# Minibinder interactions with a Caballeronia DUF2188 protein

Target, a DUF2188 domain-containing protein from an unclassified Caballeronia: MPESIEIKVERQSGGWVWAAVLHGASGGEPVVLRQSPEAFPTEDDARQDAELVVSALSGKSGQWVDESKE

Starting binder, 86 residues: NEAAEGGEARRRRRRRRIRRLLYAIEILLNLIRLKGGERDFRRLKRKHDRLVEKFRSGKVALEAIERMAEALLEESQAVVEALAAQ

Co-folded model of the target and the binder:
Amino acid sequence: MPESIEIKVERQSGGWVWAAVLHGASGGEPVVLRQSPEAFPTEDDARQDAELVVSALSGKSGQWVDESKE
Amino acid sequence: NEAAEGGEARRRRRRRRIRRLLYAIEILLNLIRLKGGERDFRRLKRKHDRLVEKFRSGKVALEAIERMAEALLEESQAVVEALAAQ
């Protein structure tokens, strides 16, 4: 089961966003599954929002989501 | 005033949680489609769209919306697991 969902936090021109990225799918190329619907003023704000979404995903399916650590 | 403030704050937290549940469902829907689950994707997408409409309409109690979102999330997770087992 090498597939995993990574949450990446990155800066864009409108602020900080997060994206859910699938790794280990066919072909090995990462695929963006979803980007945050809004930009946040700081990296910590975006990461906090992403962690709450990950918490929702991790209820019964936590094996699909990797922790994003820096 | 504390009780009134608590009620409004509770509703705000519930709306934020509902939005995040709906985002999580979208992530799983995209995963289901990528795994070739087109029939399951279409079925769950319709449920998700209707739930978003109910949430945005304001005509359905937030507690009910939250319960429906949790159920749809659980159903979507089960589909992902079933596809992974194939």

The site combines a target helix carrying Asp49, Leu52, Val53, Ala56 and Leu57 with strands carrying Trp18, Leu22, Leu33 and Arg34. Loop residues such as Glu3, Pro37 and Trp64 border it. The binder meets this surface mainly through helix 1, with some help from helix 3.

All structures and effects described here are computed predictions, not measurements. Each step is compared with the parent, meaning the best design up to that point.

## The surfaces around target Arg34 and Leu57

Step 1. What Y23D does is boost predicted binding by a wide margin. In binder helix 1, Tyr23 lies against target Pro37 and Val53. Asp23 keeps both contacts and adds packing and a salt bridge with target Arg34, while binder Arg19 gains a salt bridge to target Asp49. The new charge pairs probably outweigh any repulsion between Asp23 and that same nearby aspartate. This variant becomes the parent.

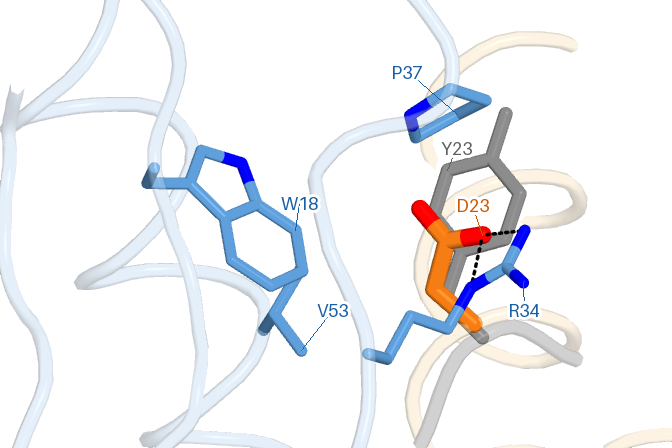
Y23D, with the old side chain in gray, the new one in orange and target Trp18, Arg34, Pro37 and Val53 in blue. These views use one predicted model apiece and draw its polar contacts as dashes; the discussion ignores those that don't recur across predictions.

Step 2. Consider L28E with E81K, a pair that leaves predicted binding about where it was. Glu28 in helix 1 rests on target Leu57 as the leucine does, plausibly through the nonpolar part of its side chain. In helix 3, position 81 trades contact with target Ser61 for a glancing approach to Lys60. Elsewhere, binder Leu31 gains target Leu33, while Asp23 and Ile27 lose some packing. Neither mutation is kept.

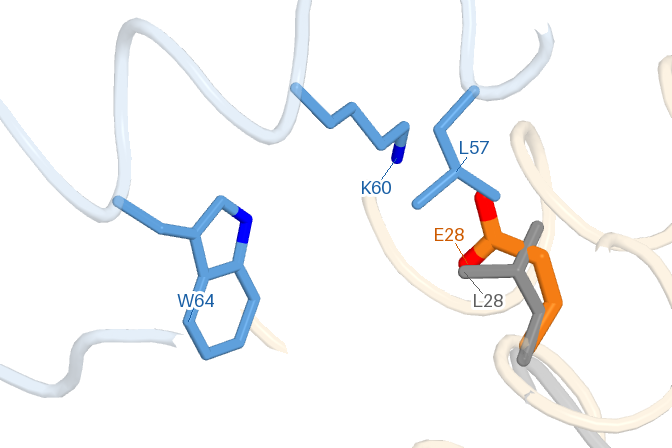
L28E with target Leu57, Lys60 and Trp64.

Step 3. The sequence containing E81K alone is predicted to bind about as tightly as the parent. Glu81 touches target Ser61, whereas Lys81 has no lasting partner, so that contact seems dispensable. Together with step 2, this suggests that L28E is also roughly neutral. The parent stays.

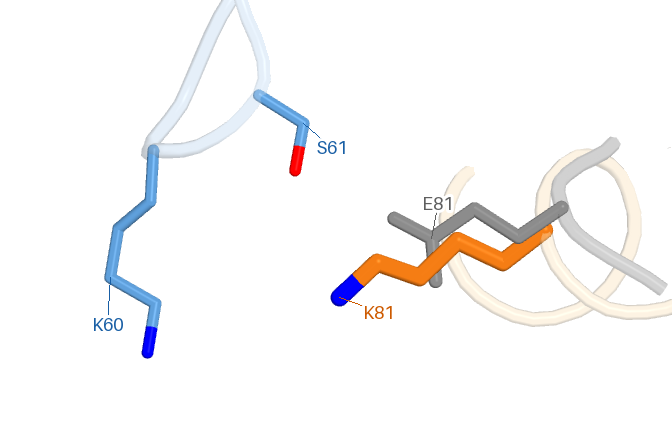
E81K with target Lys60 and Ser61.

Step 4. Relative to the parent, D23R with L28Q is predicted to bind far worse. The variant cannot be placed reliably on the target, so its contacts are unknown. In the parent's arrangement, Arg23 would replace a salt bridge with a positive charge beside target Arg34. That is a plausible cause, but the glutamine replacing Leu28 next to target Leu57 may also contribute. Both are dropped.

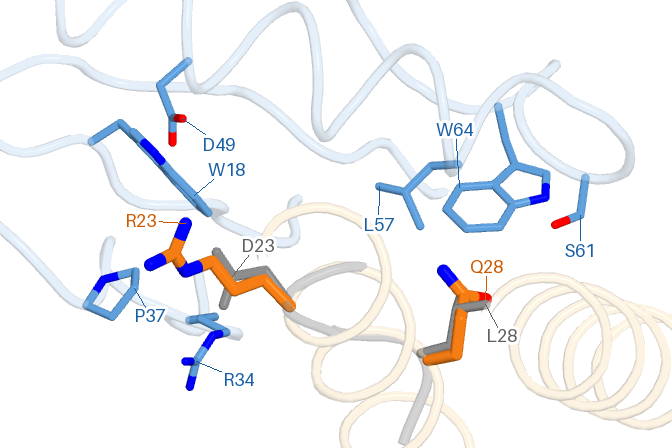
D23R and L28Q laid onto the parent's pose, with target residues including Arg34, Asp49 and Leu57.

Step 5. For D23M with Q77F, the predicted verdict is a severely impaired binder. Met23 reaches target Trp18 and Pro37 but cannot form the salt bridge to Arg34, and binder Arg19 loses its bridge to target Asp49. In helix 3, Phe77 lies against target Leu57, Lys60 and Ser61, giving up the hydrogen bond from Gln77 to the backbone of target Ala56. Nonpolar packing apparently fails to replace these polar links, though the two mutations cannot be judged separately. The parent stays.

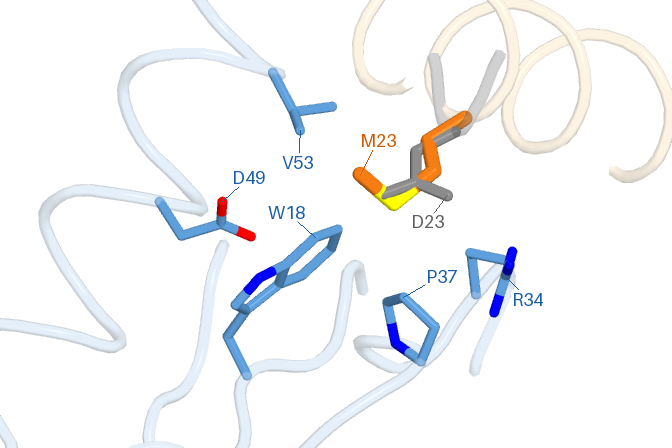
D23M with target Trp18, Arg34, Pro37, Asp49 and Val53.

## The flanks of the site

Step 6. Once L31F is introduced, the design is predicted to be a weaker binder. Leu31, late in helix 1, touches both target Leu22 and Trp64, while Phe31 keeps only Leu22. The rigid ring may fit this space less well than the branched leucine. Added packing by binder Asn30, Lys35 and Glu81 does not rescue the variant, and Leu31 is retained.

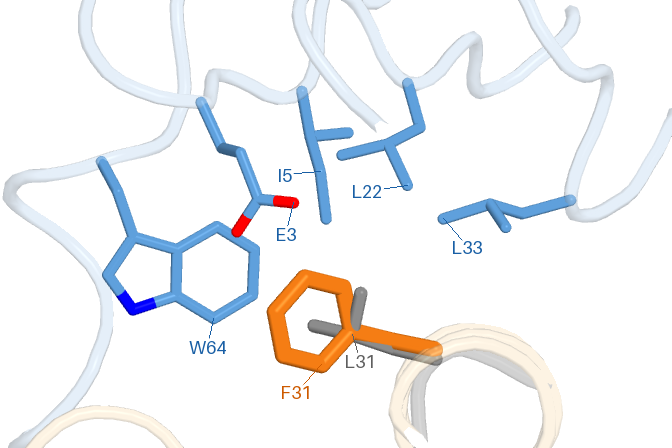
L31F with target residues including Leu22, Leu33 and Trp64.

Step 7. The effect of R19Y is to reduce predicted binding. From helix 1, Arg19 forms salt bridges with target Glu38 and Asp49. Tyr19 makes no consistent contact, and binder Leu31 also loses its contact with target Trp64. A neutral ring seems a poor substitute for a long, positive side chain facing two acids, so Arg19 stays.

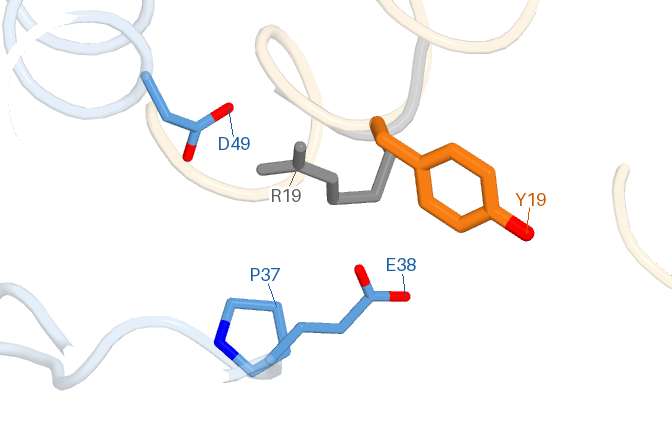
R19Y with target Pro37, Glu38 and Asp49.

Step 8. Take L31M with K35Y, which has little effect on predicted binding. Met31 settles against target Leu33 instead of Leu22 and Trp64. Tyr35 lies against target Glu3, replacing the lysine's salt bridge. Binder Asp23 and Ile27 lose packing on target Arg34 and Trp18, respectively. This end of helix 1 seems to allow alternative contacts, although the two mutations could be offsetting each other. Neither is carried forward.

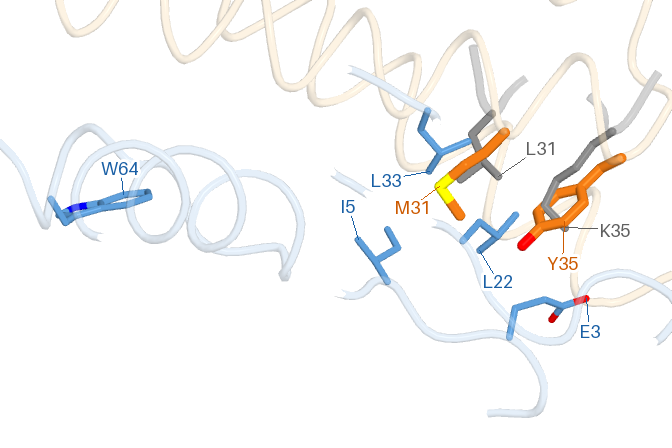
L31M and K35Y with target residues including Glu3, Leu22, Leu33 and Trp64.

## The middle of binder helix 1

Step 9. The sequence containing D23L and L28D is predicted to bind far more loosely, and no dependable binding arrangement emerges. Leu23 removes the charge that pairs with target Arg34. Asp28 would bring a carboxylate close to the nonpolar target Leu57, on a shorter side chain than the glutamate tolerated in step 2. Either could be responsible, and both are discarded.

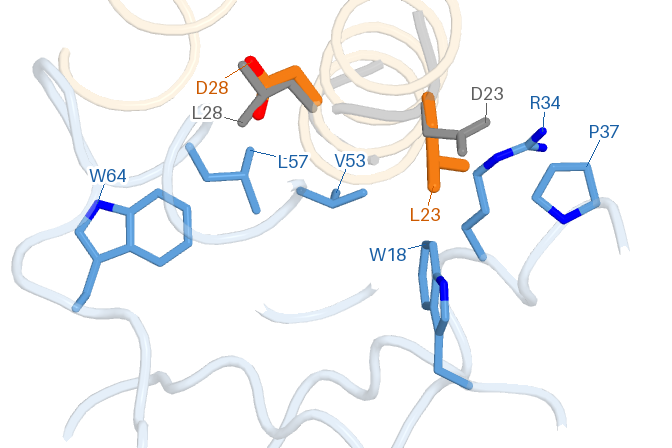
D23L and L28D laid onto the parent's pose, with target residues including Arg34, Val53 and Leu57.

Step 10. Compared with the parent, E26M with I65L is expected to bind better. Glu26 both leans on target Arg34 and forms a salt bridge with it, while Met26 keeps only the packing. Position 65, in helix 3, has no regular target contact as either residue, and binder Asp23 loses contact with target Pro37. These contacts do not explain the gain, but they suggest that Arg34 does not need a second acidic partner. Both mutations enter the parent.

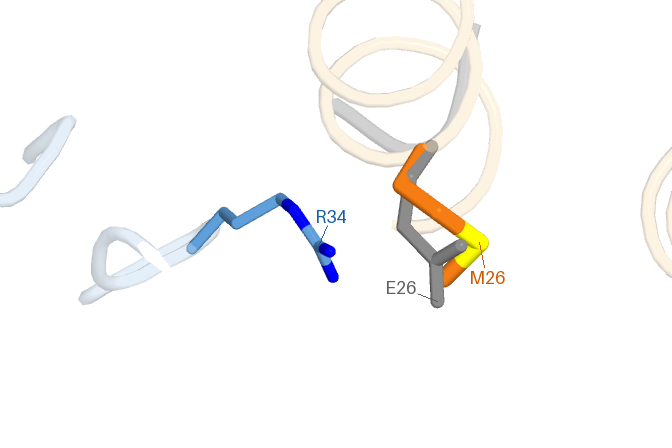
E26M with target Arg34.

Step 11. For M26A with L73V, the predicted verdict is an improved binder. Ala26 still touches target Arg34 despite its size. In helix 3, Val73 only grazes target Ala56, which Leu73 rests against. Binder Leu31 gains target Leu33, while Asp23, Ala24 and Ile27 lose contacts with target Trp18, Leu57 and Ala20, respectively. Smaller side chains may let the helices seat more comfortably, but the contacts offer no clear reason, and neither mutation is tested alone. Both are carried forward.

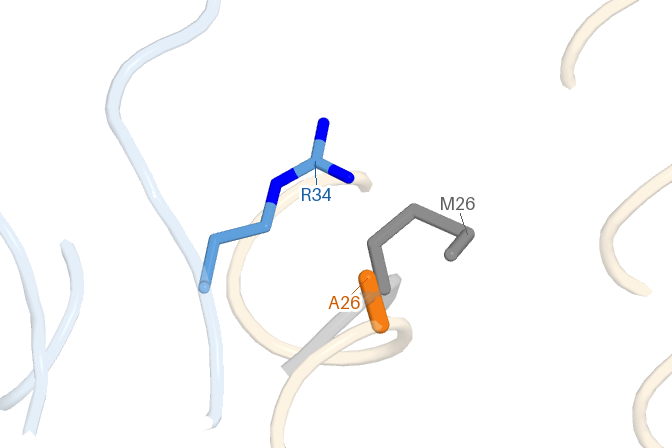
M26A with target Arg34.

Step 12. With A24T introduced, the design becomes a tighter binder in the prediction. The parent's Ala24 just brushes Val53, Ala56 and Leu57 on the target helix. Thr24 donates a hydrogen bond to the backbone of Val53 and packs against the other two. Threonine's hydroxyl and methyl groups likely suit this spot, where a backbone oxygen lies among nonpolar side chains. Although binder Leu34 loses contact with target Val31, the variant becomes the parent.

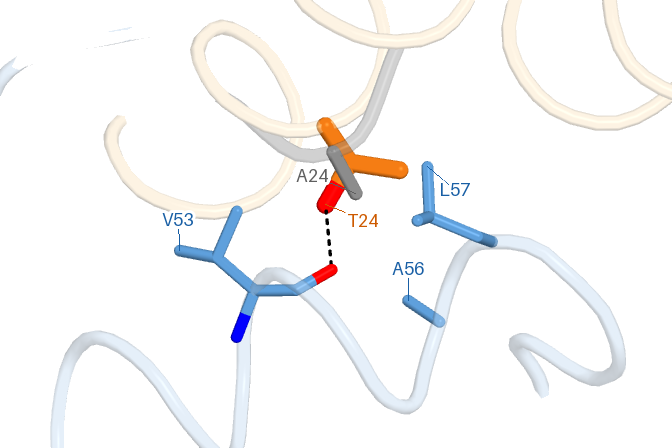
A24T with target Val53, Ala56 and Leu57.

## Binder positions at the periphery

Step 13. What E70I does is sharply reduce predicted binding. Binder Glu70, in helix 3, has no persistent target contact, yet the isoleucine variant yields no trustworthy model of the complex. No lost contact accounts for this. The glutamate may matter to the binder's own fold or surface charge, and it stays.

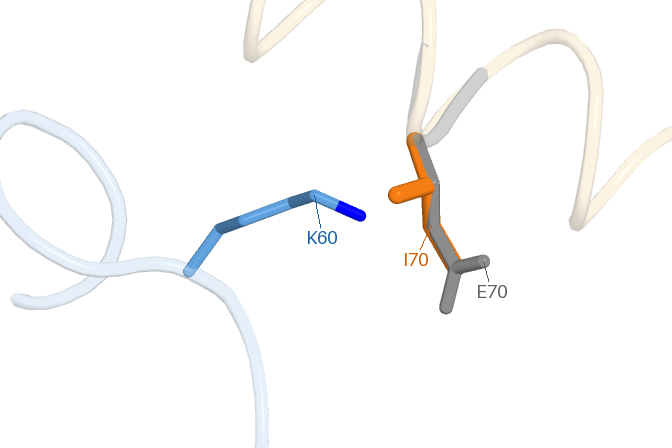
Binder E70I laid onto the parent's pose, with target Lys60.

Step 14. Consider R13K, which leaves predicted binding essentially alone. Arg13, early in helix 1, only skims target Glu67, and Lys13 has no stable partner. The swap preserves a positive, helix-friendly side chain and seems to give up little. The parent is unchanged.

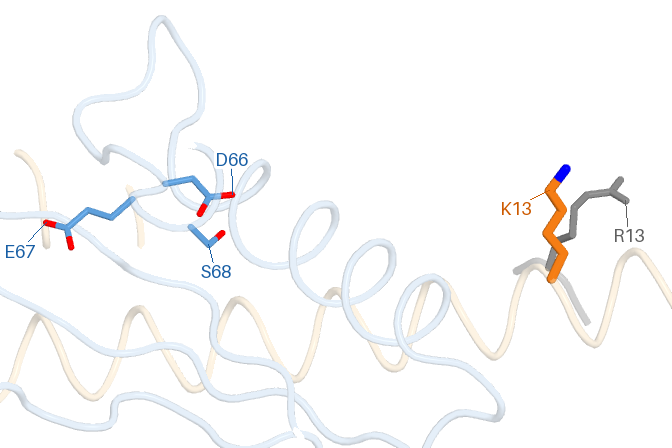
R13K with target Asp66, Glu67 and Ser68.

Step 15. The sequence containing R13G and L28Y is predicted to bind far less tightly, with its position on the target left uncertain. Gly13 removes a charge near target Glu67 and could loosen helix 1, since glycine favors helices poorly. Tyr28 might crowd target Leu57, against which Leu28 rests. The two effects cannot be separated, and neither mutation is kept.

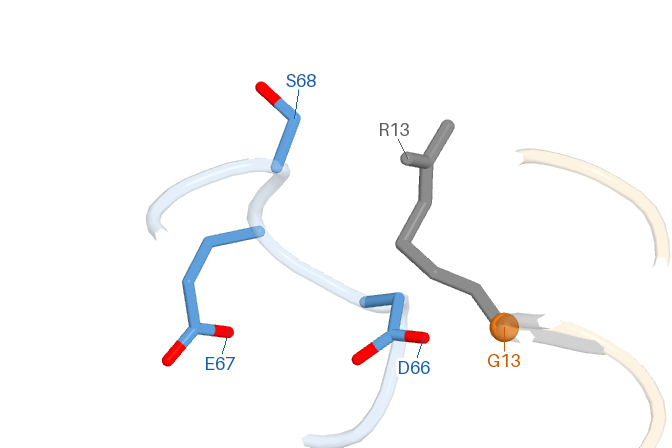
R13G laid onto the parent's pose, with target Asp66, Glu67 and Ser68.

Step 16. Relative to the parent, E70Y is expected to bind far worse. As with isoleucine, the complex cannot be modelled with confidence, even though binder Glu70 has no firm target contact to lose. Two differently shaped, uncharged replacements give the same result, which hints at an indirect role for the glutamate. The parent stays.

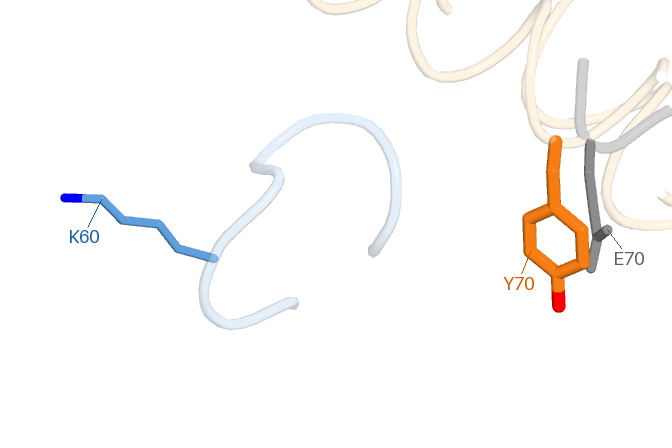
Binder E70Y laid onto the parent's pose, with target Lys60.

Step 17. For D49R in binder helix 2, the predicted verdict is a greatly impaired binder. Neither the binder's Asp49 nor the arginine replacing it holds a contact with the target, but the binder shifts to a different pose. The charge reversal may disturb the binder's internal interactions or favor another orientation, though the contacts do not settle this. The mutation is dropped.

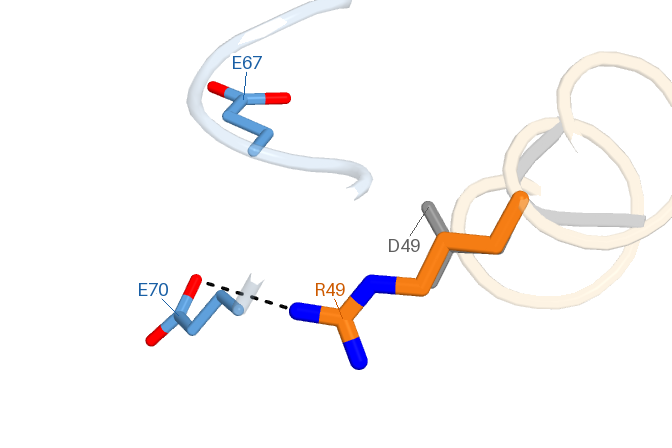
Binder D49R, with the old binder laid onto the new pose, and target Glu67 and Glu70.

## The assembled interface

The best design overall comes from step 12. It carries Y23D, A24T, E26A, I65L and L73V, has a confidently modelled interface, and is predicted to bind far better than the starting binder.

Final sequence: NEAAEGGEARRRRRRRRIRRLLDTIAILLNLIRLKGGERDFRRLKRKHDRLVEKFRSGKVALEALERMAEALVEESQAVVEALAAQ

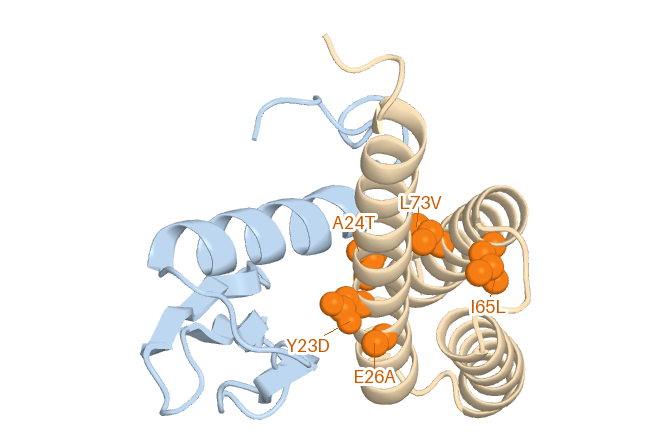
The final complex, with the target in pale blue, the binder in pale orange and side chains that differ from the start as orange spheres.

The predictions favor a helix with a nonpolar middle and well-placed polar partners around it. Binder position 23 is best served by aspartate, paired with target Arg34, and position 19 by arginine, paired with target Asp49. Threonine at 24 supplies both packing and a backbone hydrogen bond on the target helix. At 26, a small alanine is enough beside target Arg34.

Binder Ile27, Leu28 and Leu31 provide aliphatic cover for target Leu22, Leu33 and Leu57, while Arg20 lies along target Asp49, Leu52 and Val53. Binder Asn30 hydrogen-bonds to the backbone of target Leu33, and Gln77 to that of Ala56 and Leu57. At the edges, binder Arg16 and Lys35 pair with target Glu70 and Glu3, and Arg17 engages target Trp64. Several of these binder residues are never varied, so their importance is inferred from the model alone.

The predictions disfavor tyrosine at binder position 19 and phenylalanine at 31. Every variant without Asp23 fares far worse than its aspartate counterpart, though only the tyrosine comparison isolates that position. Lysine is tolerated at 13 and 81, but a lack of target contact does not make a position free to change: the predictions strongly favor keeping the binder's own acidic Asp49 and Glu70.